Student: Which surface of 5-formyltetrahydrofolate cyclo-ligase from Paenibacillus does this nanobody cover? These are the starting sequences, numbered straight along each chain rather than by an antibody scheme.
Target sequence: MKGIRDSLSPETRDRLSRQASDLAVECMKQYRFASMLIYLPFRSELDTWPIIQWAWSSGVQVIVPRSQRGSREMELYDLTPEASLAAGSYGIPEPDPKTAVKYGPGQVPEVIWVPGLAFDAYGGRLGYGGGYFDTLRSRLDGEAQAAGRQPRWIGIGFQEQVIPQVPMEIHDLRLDGLVTDQGWMKFETGTGEPYHGA
Starting nanobody: DVQLVESGGGLVQPGGSLRLSCAASESIFSITPMAWYRQGPGEQRELVAVIISNGNANYADSVKGRFTISRDNAKNMVYLLMSNLRPEDTAVYYCNRLNMDPWGQGTQVTVSS

A model of the two together, with the target as the first chain:
Amino acid sequence: MKGIRDSLSPETRDRLSRQASDLAVECMKQYRFASMLIYLPFRSELDTWPIIQWAWSSGVQVIVPRSQRGSREMELYDLTPEASLAAGSYGIPEPDPKTAVKYGPGQVPEVIWVPGLAFDAYGGRLGYGGGYFDTLRSRLDGEAQAAGRQPRWIGIGFQEQVIPQVPMEIHDLRLDGLVTDQGWMKFETGTGEPYHGA
Amino acid sequence: DVQLVESGGGLVQPGGSLRLSCAASESIFSITPMAWYRQGPGEQRELVAVIISNGNANYADSVKGRFTISRDNAKNMVYLLMSNLRPEDTAVYYCNRLNMDPWGQGTQVTVSS
């Protein structure tokens, strides 16, 4: 799956990233999400910066994760246009911990944009093997219950990363939707609506 | 095609100045953070400066106060104004979208007494 992203030309990845980003922005507007958690892209990942820039210009709060070597827990930071970026572990950009505002307990993003190596049409996602987003889901479930509102967990990736079925275990994070360069879909989790305004 | 073309390097004496330029060919340049990295002989590539789309910039401690990153979104250009150069600034300088593929060829800066 990582090899599929690497096999796309840089021009193709950039074009498809723009298409996927436009669809993610449509999703944000349609649901009127006021906050999002989103990854900072690295190497051949889908470029999420167009979504981040749109969020800043629209007054949408941007939360970004910072992973740590040897831990499945991610620290969450509010990333503002004034924020400093620094080289993090493995040269990955991340908020500068000296100046960044930590996104504290008791707060829940309205939507979480989830990366992956592969996706399916049933909410399945193959992650990077560290369990980072699965661990985040467990943390946020408790905070979501206290806040009385559940975040949306929406995958974002290239259509070429969509496979017929991702092997899933019972505790794996299941997505509520998926955005690719070719479209945006909701996954049925029963009869509930995908999102309700507060 | 996404291309990053660095220029403006050269040989300069300590205390001198250089202005590096980076031409980017991608259509989303104006909304993407841009950065300068450098790599000295036998060293790993290090982040030197970052500028986000609104012009806010951050610098490595080793260059703060001496280097200025700027961008011209209309021309898809990023600049690094380097002043008061020191021998330890000798490196190949690269511009990039915060460690995303692909990388350009870089431009050599040599500070020699």

Tutor: It covers two helical stretches, around the target's Pro10 to Arg18 and Trp49 to Trp56, and the loops at Pro41 to Asp47, Pro81 to Gly88 and Gly91 to Lys98. That surface is mixed. Phe42, Trp49, Leu85 and Pro93 are greasy, Asp14, Glu45, Asp47 and Asp96 are acidic, and Arg13, Arg18 and Arg43 are basic. In the starting model, the nanobody's Leu98 rests on target Trp49 and Pro93, and its Arg97 forms salt bridges with target Asp14 and Asp47.

Structures and verdicts alike are computed; no affinity has been measured, so whether any of these designs really binds is unknown.

Student: First round. Say we engineer N58G, in CDR2, and D101Y, in CDR3, into the nanobody together. Gain, loss, or no real change in predicted binding?

Tutor: Loss, by prediction, so the starting nanobody remains the best design so far. Its Asn58 touches target Ser84 and hydrogen-bonds to the backbone of Leu85. Its Asp101 lies against target Arg43 and shares a backbone-to-backbone hydrogen bond with it. The model places neither new residue reliably. Glycine has no side chain to replace Asn58's bond, which probably hurts, but the two substitutions came together and the blame can't be divided.

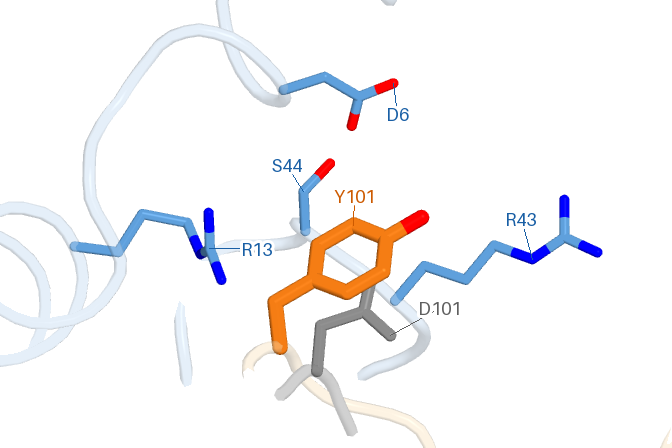
Close-up of D101Y, with the old side chain gray, the new one orange, and target Asp6, Arg13, Arg43 and Ser44 blue. Only one of the repeated predictions is pictured each time, with dashes for its possible hydrogen bonds; only those that persist from model to model count as bonds in the text.

Student: Next round, in CDR1. True or false: with S27R, the nanobody is predicted to bind the target less well than the best design so far.

Tutor: False; it is predicted to bind about as well, and the substitution is not carried forward. Ser27 only grazes target Arg18, so there is little to lose. Arg27 has no dependable position in the model. Two positive charges offer each other no attraction, which may be why nothing is gained.

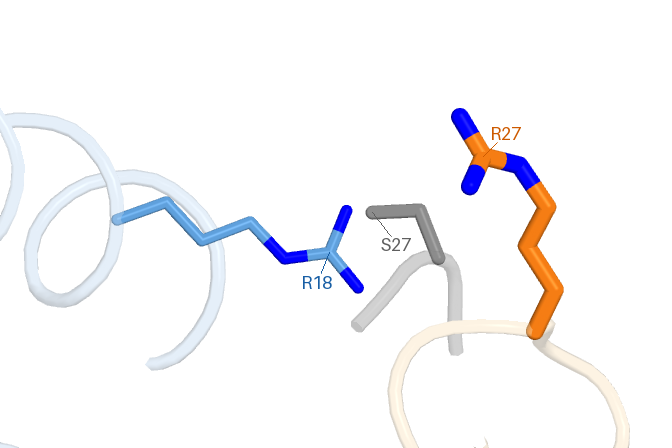
Close-up of S27R, with target Arg18 drawn.

Student: Can the M100E variant, changed in CDR3, out-bind the best design so far in the predictions?

Tutor: No, it is predicted to fall short, and Met100 stays. Met100 lies against target Pro41 and Arg43, whereas the model can't settle where Glu100 goes. A tentative inference is that a negative charge sits poorly near the target's acidic Glu45 and Asp47, even with Arg43 close by.

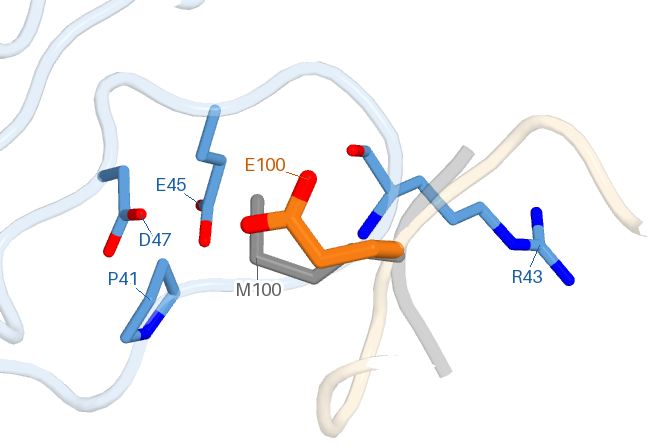
Close-up of M100E, the variant laid onto the earlier design's pose, with target Pro41, Arg43, Glu45 and Asp47 drawn.

Student: Could you say whether I31L, in CDR1, is predicted to be a favourable change for binding the target?

Tutor: Neutral, neither favourable nor harmful by prediction, so Ile31 stays. Ile31 rests on target Pro50; Leu31 does the same and also touches Arg18. The two side chains are alike in size and greasiness, which probably explains the tie.

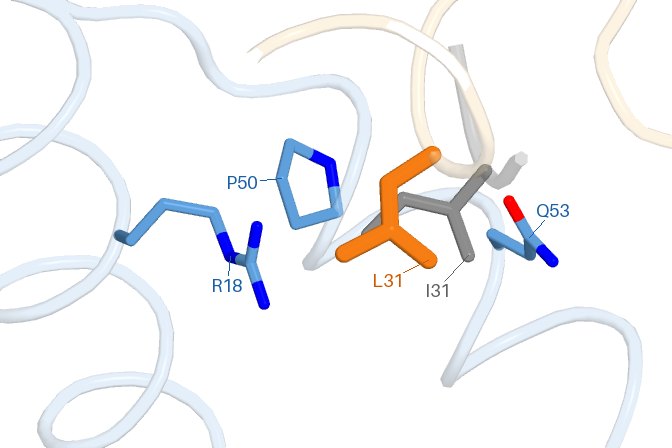
Close-up of I31L, with target Arg18, Pro50 and Gln53 drawn.

Student: Say we engineer T32Y, in CDR1, and N99Y, in CDR3, together. Gain, loss, or no real change in predicted binding?

Tutor: Gain, by prediction, and both substitutions are carried forward. Thr32 merely brushes target Asp47 and Trp49; Tyr32 lies against both and hydrogen-bonds to Asp47. Asn99 touches target Phe42 and bonds to the backbone of Gly91. Tyr99 gives up that bond but covers Phe42 and Arg43, keeping the backbone-to-backbone bond with Arg43. Elsewhere, the nanobody's Glu26 gains a salt bridge with target Arg18, while its Asn56 loses a bond to the backbone of Pro81. Larger aromatic side chains plausibly suit this greasy patch, though the pair doesn't show which tyrosine matters more.

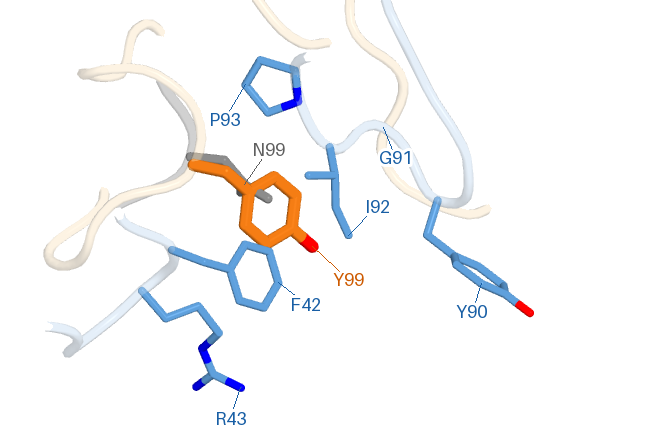
Close-up of N99Y, with target Phe42, Arg43, Tyr90, Gly91, Ile92 and Pro93 drawn.

Student: Back to CDR3. True or false: with M100I, the nanobody is predicted to bind less well than the best design so far.

Tutor: True, it is predicted to bind far less well, and Met100 stays. In the current best design Met100 rests on target Pro41 and Asp47. Ile100 has no trustworthy placement. Isoleucine is shorter and may reach less, but the contacts don't account for so large a drop.

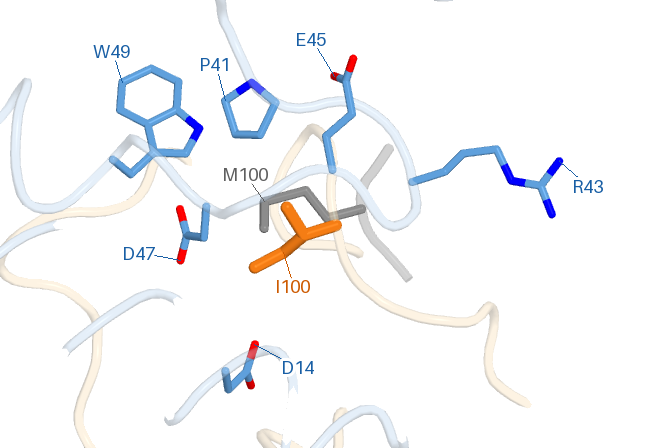
Close-up of M100I, the variant laid onto the earlier design's pose, with target Asp14, Pro41, Arg43, Glu45, Asp47 and Trp49 drawn.

Student: Can a variant with both I28Y, in CDR1, and N54F, in CDR2, out-bind the best design so far in the predictions?

Tutor: No, it is predicted to fall far short, and neither substitution is kept. Ile28 sits against target Arg18, and Asn54 hydrogen-bonds to the backbone of Pro81. Both replacements are poorly placed in the model. Phenylalanine's side chain can't form hydrogen bonds like asparagine's, a likely part of the cost, but the pair leaves each share unknown.

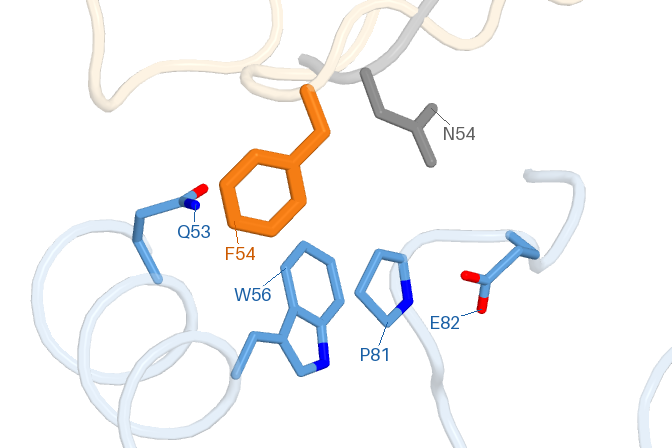
Close-up of N54F, with target Gln53, Trp56, Pro81 and Glu82 drawn.

Student: Could you say whether N58D, on its own this time, is predicted to be a favourable change?

Tutor: Unfavourable, and strongly so by prediction; Asn58 stays. In the best design so far it touches target Ser84 and hydrogen-bonds to the backbone of Leu85 and to Asp96. Asp58 can't be placed with confidence. The two side chains are close in size, so the added negative charge near Asp96 is the likely problem.

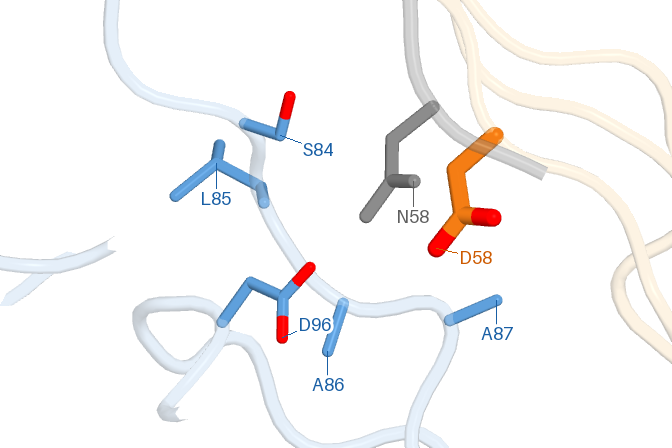
Close-up of N58D, with target Ser84, Leu85, Ala86, Ala87 and Asp96 drawn.

Student: Say we engineer I52G into CDR2. Gain, loss, or no real change in predicted binding?

Tutor: Loss, by prediction, so Ile52 stays. It makes only light contact with target Pro81, Ala83 and Leu85, and Gly52 has no reliable position. Removing a greasy side chain beside these nonpolar residues probably costs something, even where the contact is light.

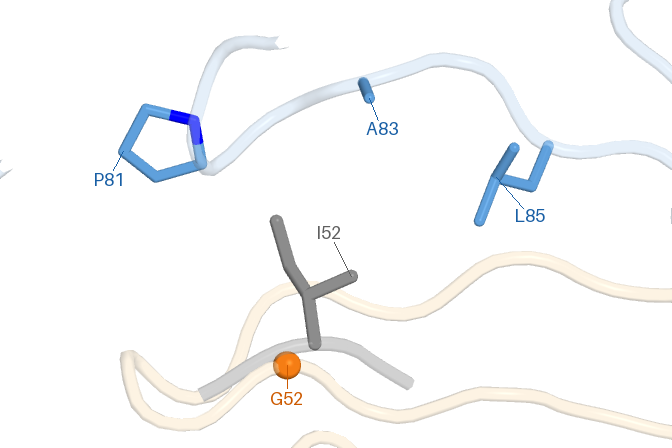
Close-up of I52G, with target Pro81, Ala83 and Leu85 drawn.

Student: True or false: with M100W, the nanobody is predicted to bind less well than the best design so far.

Tutor: True, it is predicted to bind less well, and Met100 remains. Yet Trp100 touches target Pro41, Phe42, Arg43 and Asp47, a broader footprint than Met100's, and the backbone of the nanobody's Asp101 gains a hydrogen bond to target Arg13. The contacts don't explain this result. They do show that more contact need not mean a better prediction.

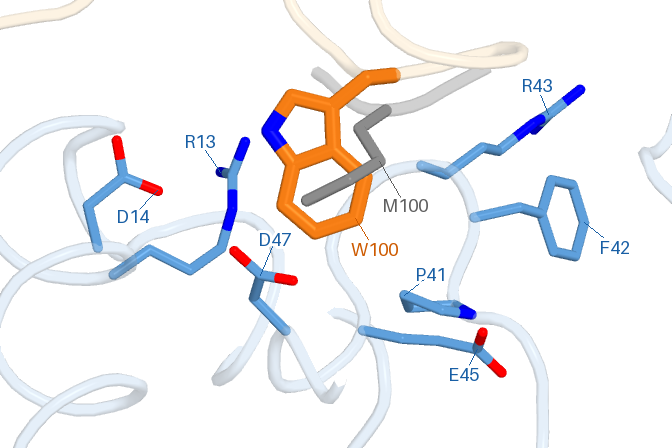
Close-up of M100W, with target Arg13, Asp14, Pro41, Phe42, Arg43, Glu45 and Asp47 drawn.

Student: Can the M100R variant out-bind the best design so far in the predictions?

Tutor: Yes, it is predicted to, and Arg100 is carried forward. It keeps the contact with target Pro41, gives up the one with Asp47, and hydrogen-bonds to the backbone of Arg43 and Glu45. Elsewhere, the nanobody's Asn56 regains its bond to the backbone of Pro81 and the backbone of Asp101 reaches Arg13, while Glu26 loses its salt bridge with Arg18. A positive charge plausibly suits the neighbourhood of acidic Glu45 and Asp47, in line with the poorer showing of M100E.

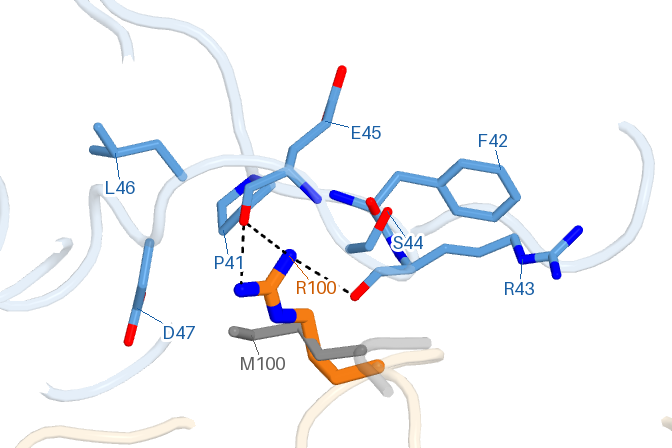
Close-up of M100R, with target Pro41, Phe42, Arg43, Ser44, Glu45, Leu46 and Asp47 drawn.

Student: Could you say whether D101S, in CDR3, is predicted to be a favourable change?

Tutor: Unfavourable, by prediction, and Asp101 stays. It forms a salt bridge with target Arg43, shares a backbone-to-backbone hydrogen bond with it, and bonds through its own backbone to Arg13. Ser101 only skims Arg13. The nanobody's Ile52 and Asn56 also lose their contacts with Pro81. Serine has no charge to pair with Arg43, which is the likely weakness.

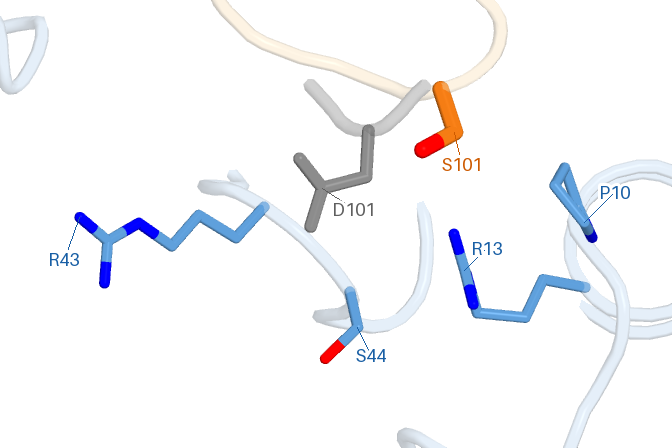
Close-up of D101S, with target Pro10, Arg13, Arg43 and Ser44 drawn.

Student: Say we engineer L98Y into CDR3. Gain, loss, or no real change in predicted binding?

Tutor: Gain, and a large one by prediction; Tyr98 is carried forward. Leu98 rests on target Trp49 and Pro93. Tyr98 leaves Trp49, covers Leu85 and Pro93, and hydrogen-bonds to the backbone of Ala86 and Glu94. Elsewhere, the nanobody's Tyr32 gains a bond to Arg18, Asn58 touches Ala87 and Tyr99 touches Gly91, while Tyr99 leaves Arg43 and both Ile52 and Asn56 lose their contacts with Pro81. Tyrosine probably suits this spot because it is both aromatic and able to hydrogen-bond.

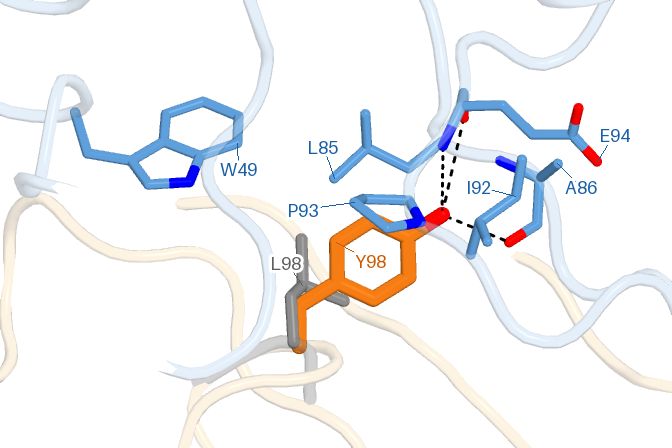
Close-up of L98Y, with target Trp49, Leu85, Ala86, Ile92, Pro93 and Glu94 drawn.

Student: True or false: with Y59F, in CDR2, and Y98D, in CDR3, the nanobody is predicted to bind less well than the best design so far.

Tutor: True, it is predicted to bind far less well, and neither is kept. Tyr59 only grazes target Ala87, and Phe59 has no steady contact. Asp98 leaves Leu85, Pro93 and the backbone bonds there. It finds Pro41, Arg43 and Trp49 instead, but sits near Asp47, where like charges probably repel. The nanobody's Tyr32 and Ser53 also lose hydrogen bonds to Arg18 and Gln53. As a pair, they don't isolate either effect.

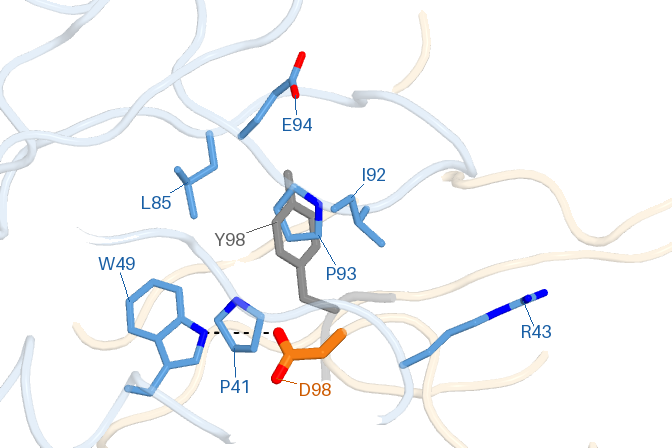
Close-up of Y98D, with target Pro41, Arg43, Trp49, Leu85, Ile92, Pro93 and Glu94 drawn.

Student: Can a variant with both Y98P and Y99G, neighbours in CDR3, out-bind the best design so far in the predictions?

Tutor: No, it is predicted to fall far short, and both tyrosines stay. Pro98 still touches target Pro93 but loses Leu85 and the bonds to the backbone of Ala86 and Glu94. Gly99 keeps the backbone-to-backbone bond with Arg43 and loses Phe42, Gly91, Ile92 and Pro93. The nanobody's Arg97 gains a salt bridge with Asp47, which evidently doesn't compensate. Losing two aromatic side chains is the likely cause, in unknown proportions.

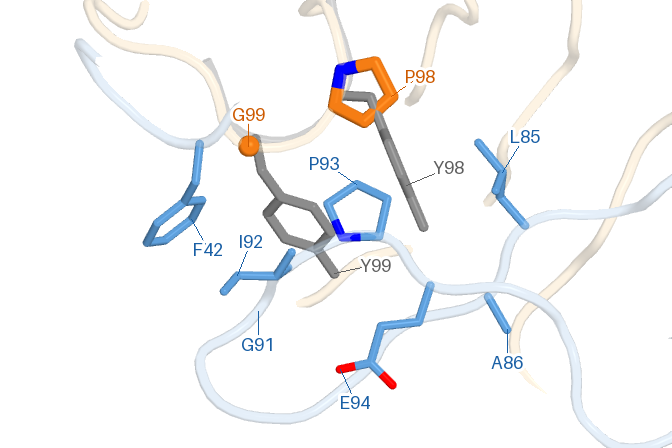
Close-up of Y99G and Y98P, with target Phe42, Leu85, Ala86, Gly91, Ile92, Pro93 and Glu94 drawn.

Student: Could you say whether Y59L, in CDR2, is predicted to be a favourable change?

Tutor: Neutral, by prediction, so Tyr59 stays. Both Tyr59 and Leu59 merely skim target Ala87, so the side chain probably matters little here. The model also drops Tyr32's bond to Arg18 and Asn58's contact with Ala87, without a clear penalty.

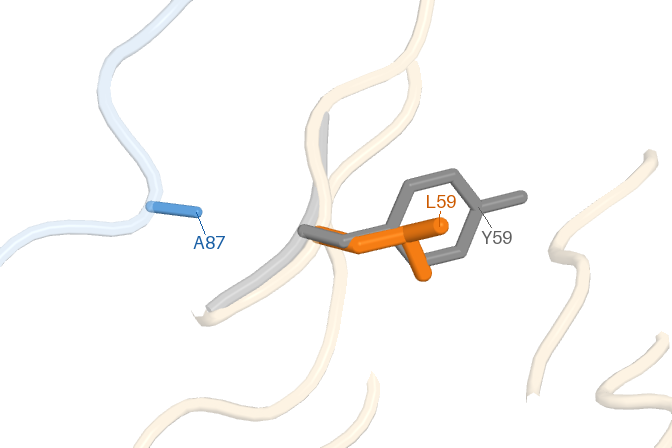
Close-up of Y59L, with target Ala87 drawn.

Student: Say we engineer Y32A, in CDR1, and D101P, in CDR3, together. Gain, loss, or no real change in predicted binding?

Tutor: Loss, and a large one by prediction; neither is kept. Tyr32 hydrogen-bonds to target Arg18 and Asp47 and lies against Asp47 and Trp49. Asp101 lies on Arg43 and shares the backbone-to-backbone bond. Neither replacement is reliably placed. Alanine is too small to replace the tyrosine's contacts, and proline lacks aspartate's charge, but the pair can't apportion the loss.

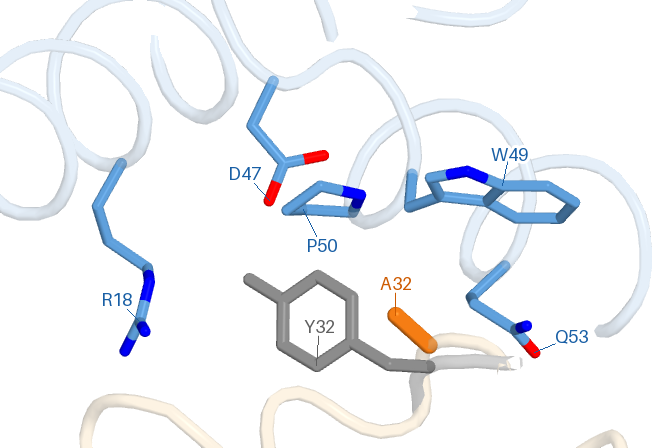
Close-up of Y32A, with target Arg18, Asp47, Trp49, Pro50 and Gln53 drawn.

Student: Which design stands at the end?

Tutor: The one carrying T32Y, N99Y, M100R and L98Y, predicted to be far better than the start.
Final nanobody: DVQLVESGGGLVQPGGSLRLSCAASESIFSIYPMAWYRQGPGEQRELVAVIISNGNANYADSVKGRFTISRDNAKNMVYLLMSNLRPEDTAVYYCNRYYRDPWGQGTQVTVSS

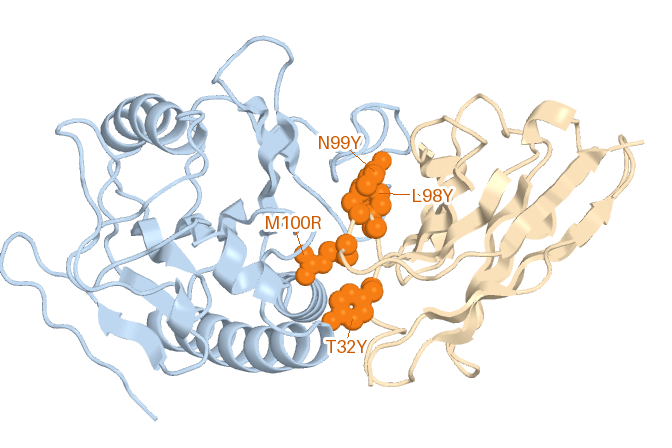
The whole final complex, with the target pale blue, the nanobody pale orange, and the side chains that differ from the start shown as orange spheres.

Student: So what does this target want from a binder?

Tutor: The predictions favor a CDR3 that does most of the work. Position 98 wants tyrosine, against target Leu85 and Pro93 and bonded to the nearby backbone; leucine is weaker, and aspartate and proline fare badly, though only in pairs. Position 100 wants arginine near Glu45 and Asp47; methionine is second best, and glutamate, isoleucine and tryptophan are all worse. Position 101 wants aspartate facing Arg43. Serine alone is worse there, and tyrosine and proline appear only in losing pairs.

In CDR2, position 58 wants a neutral, hydrogen-bonding asparagine by Leu85 and Asp96, with aspartate clearly to be avoided. Position 52 favors a greasy side chain over glycine. Tyrosines at 32 and 99 look useful against Asp47 and Trp49, and against Phe42 and Pro93, but they arrived together and were only removed alongside other changes, so their separate worth is uncertain. The same doubt covers Ile28 and Asn54.

Positions 27, 31 and 59 tolerate the single swaps tried, so they offer little leverage so far. Above all, avoid negative charge beside the target's acidic residues unless a partner such as Arg43 is there to meet it, and don't take a wider footprint alone as a sign of a better design.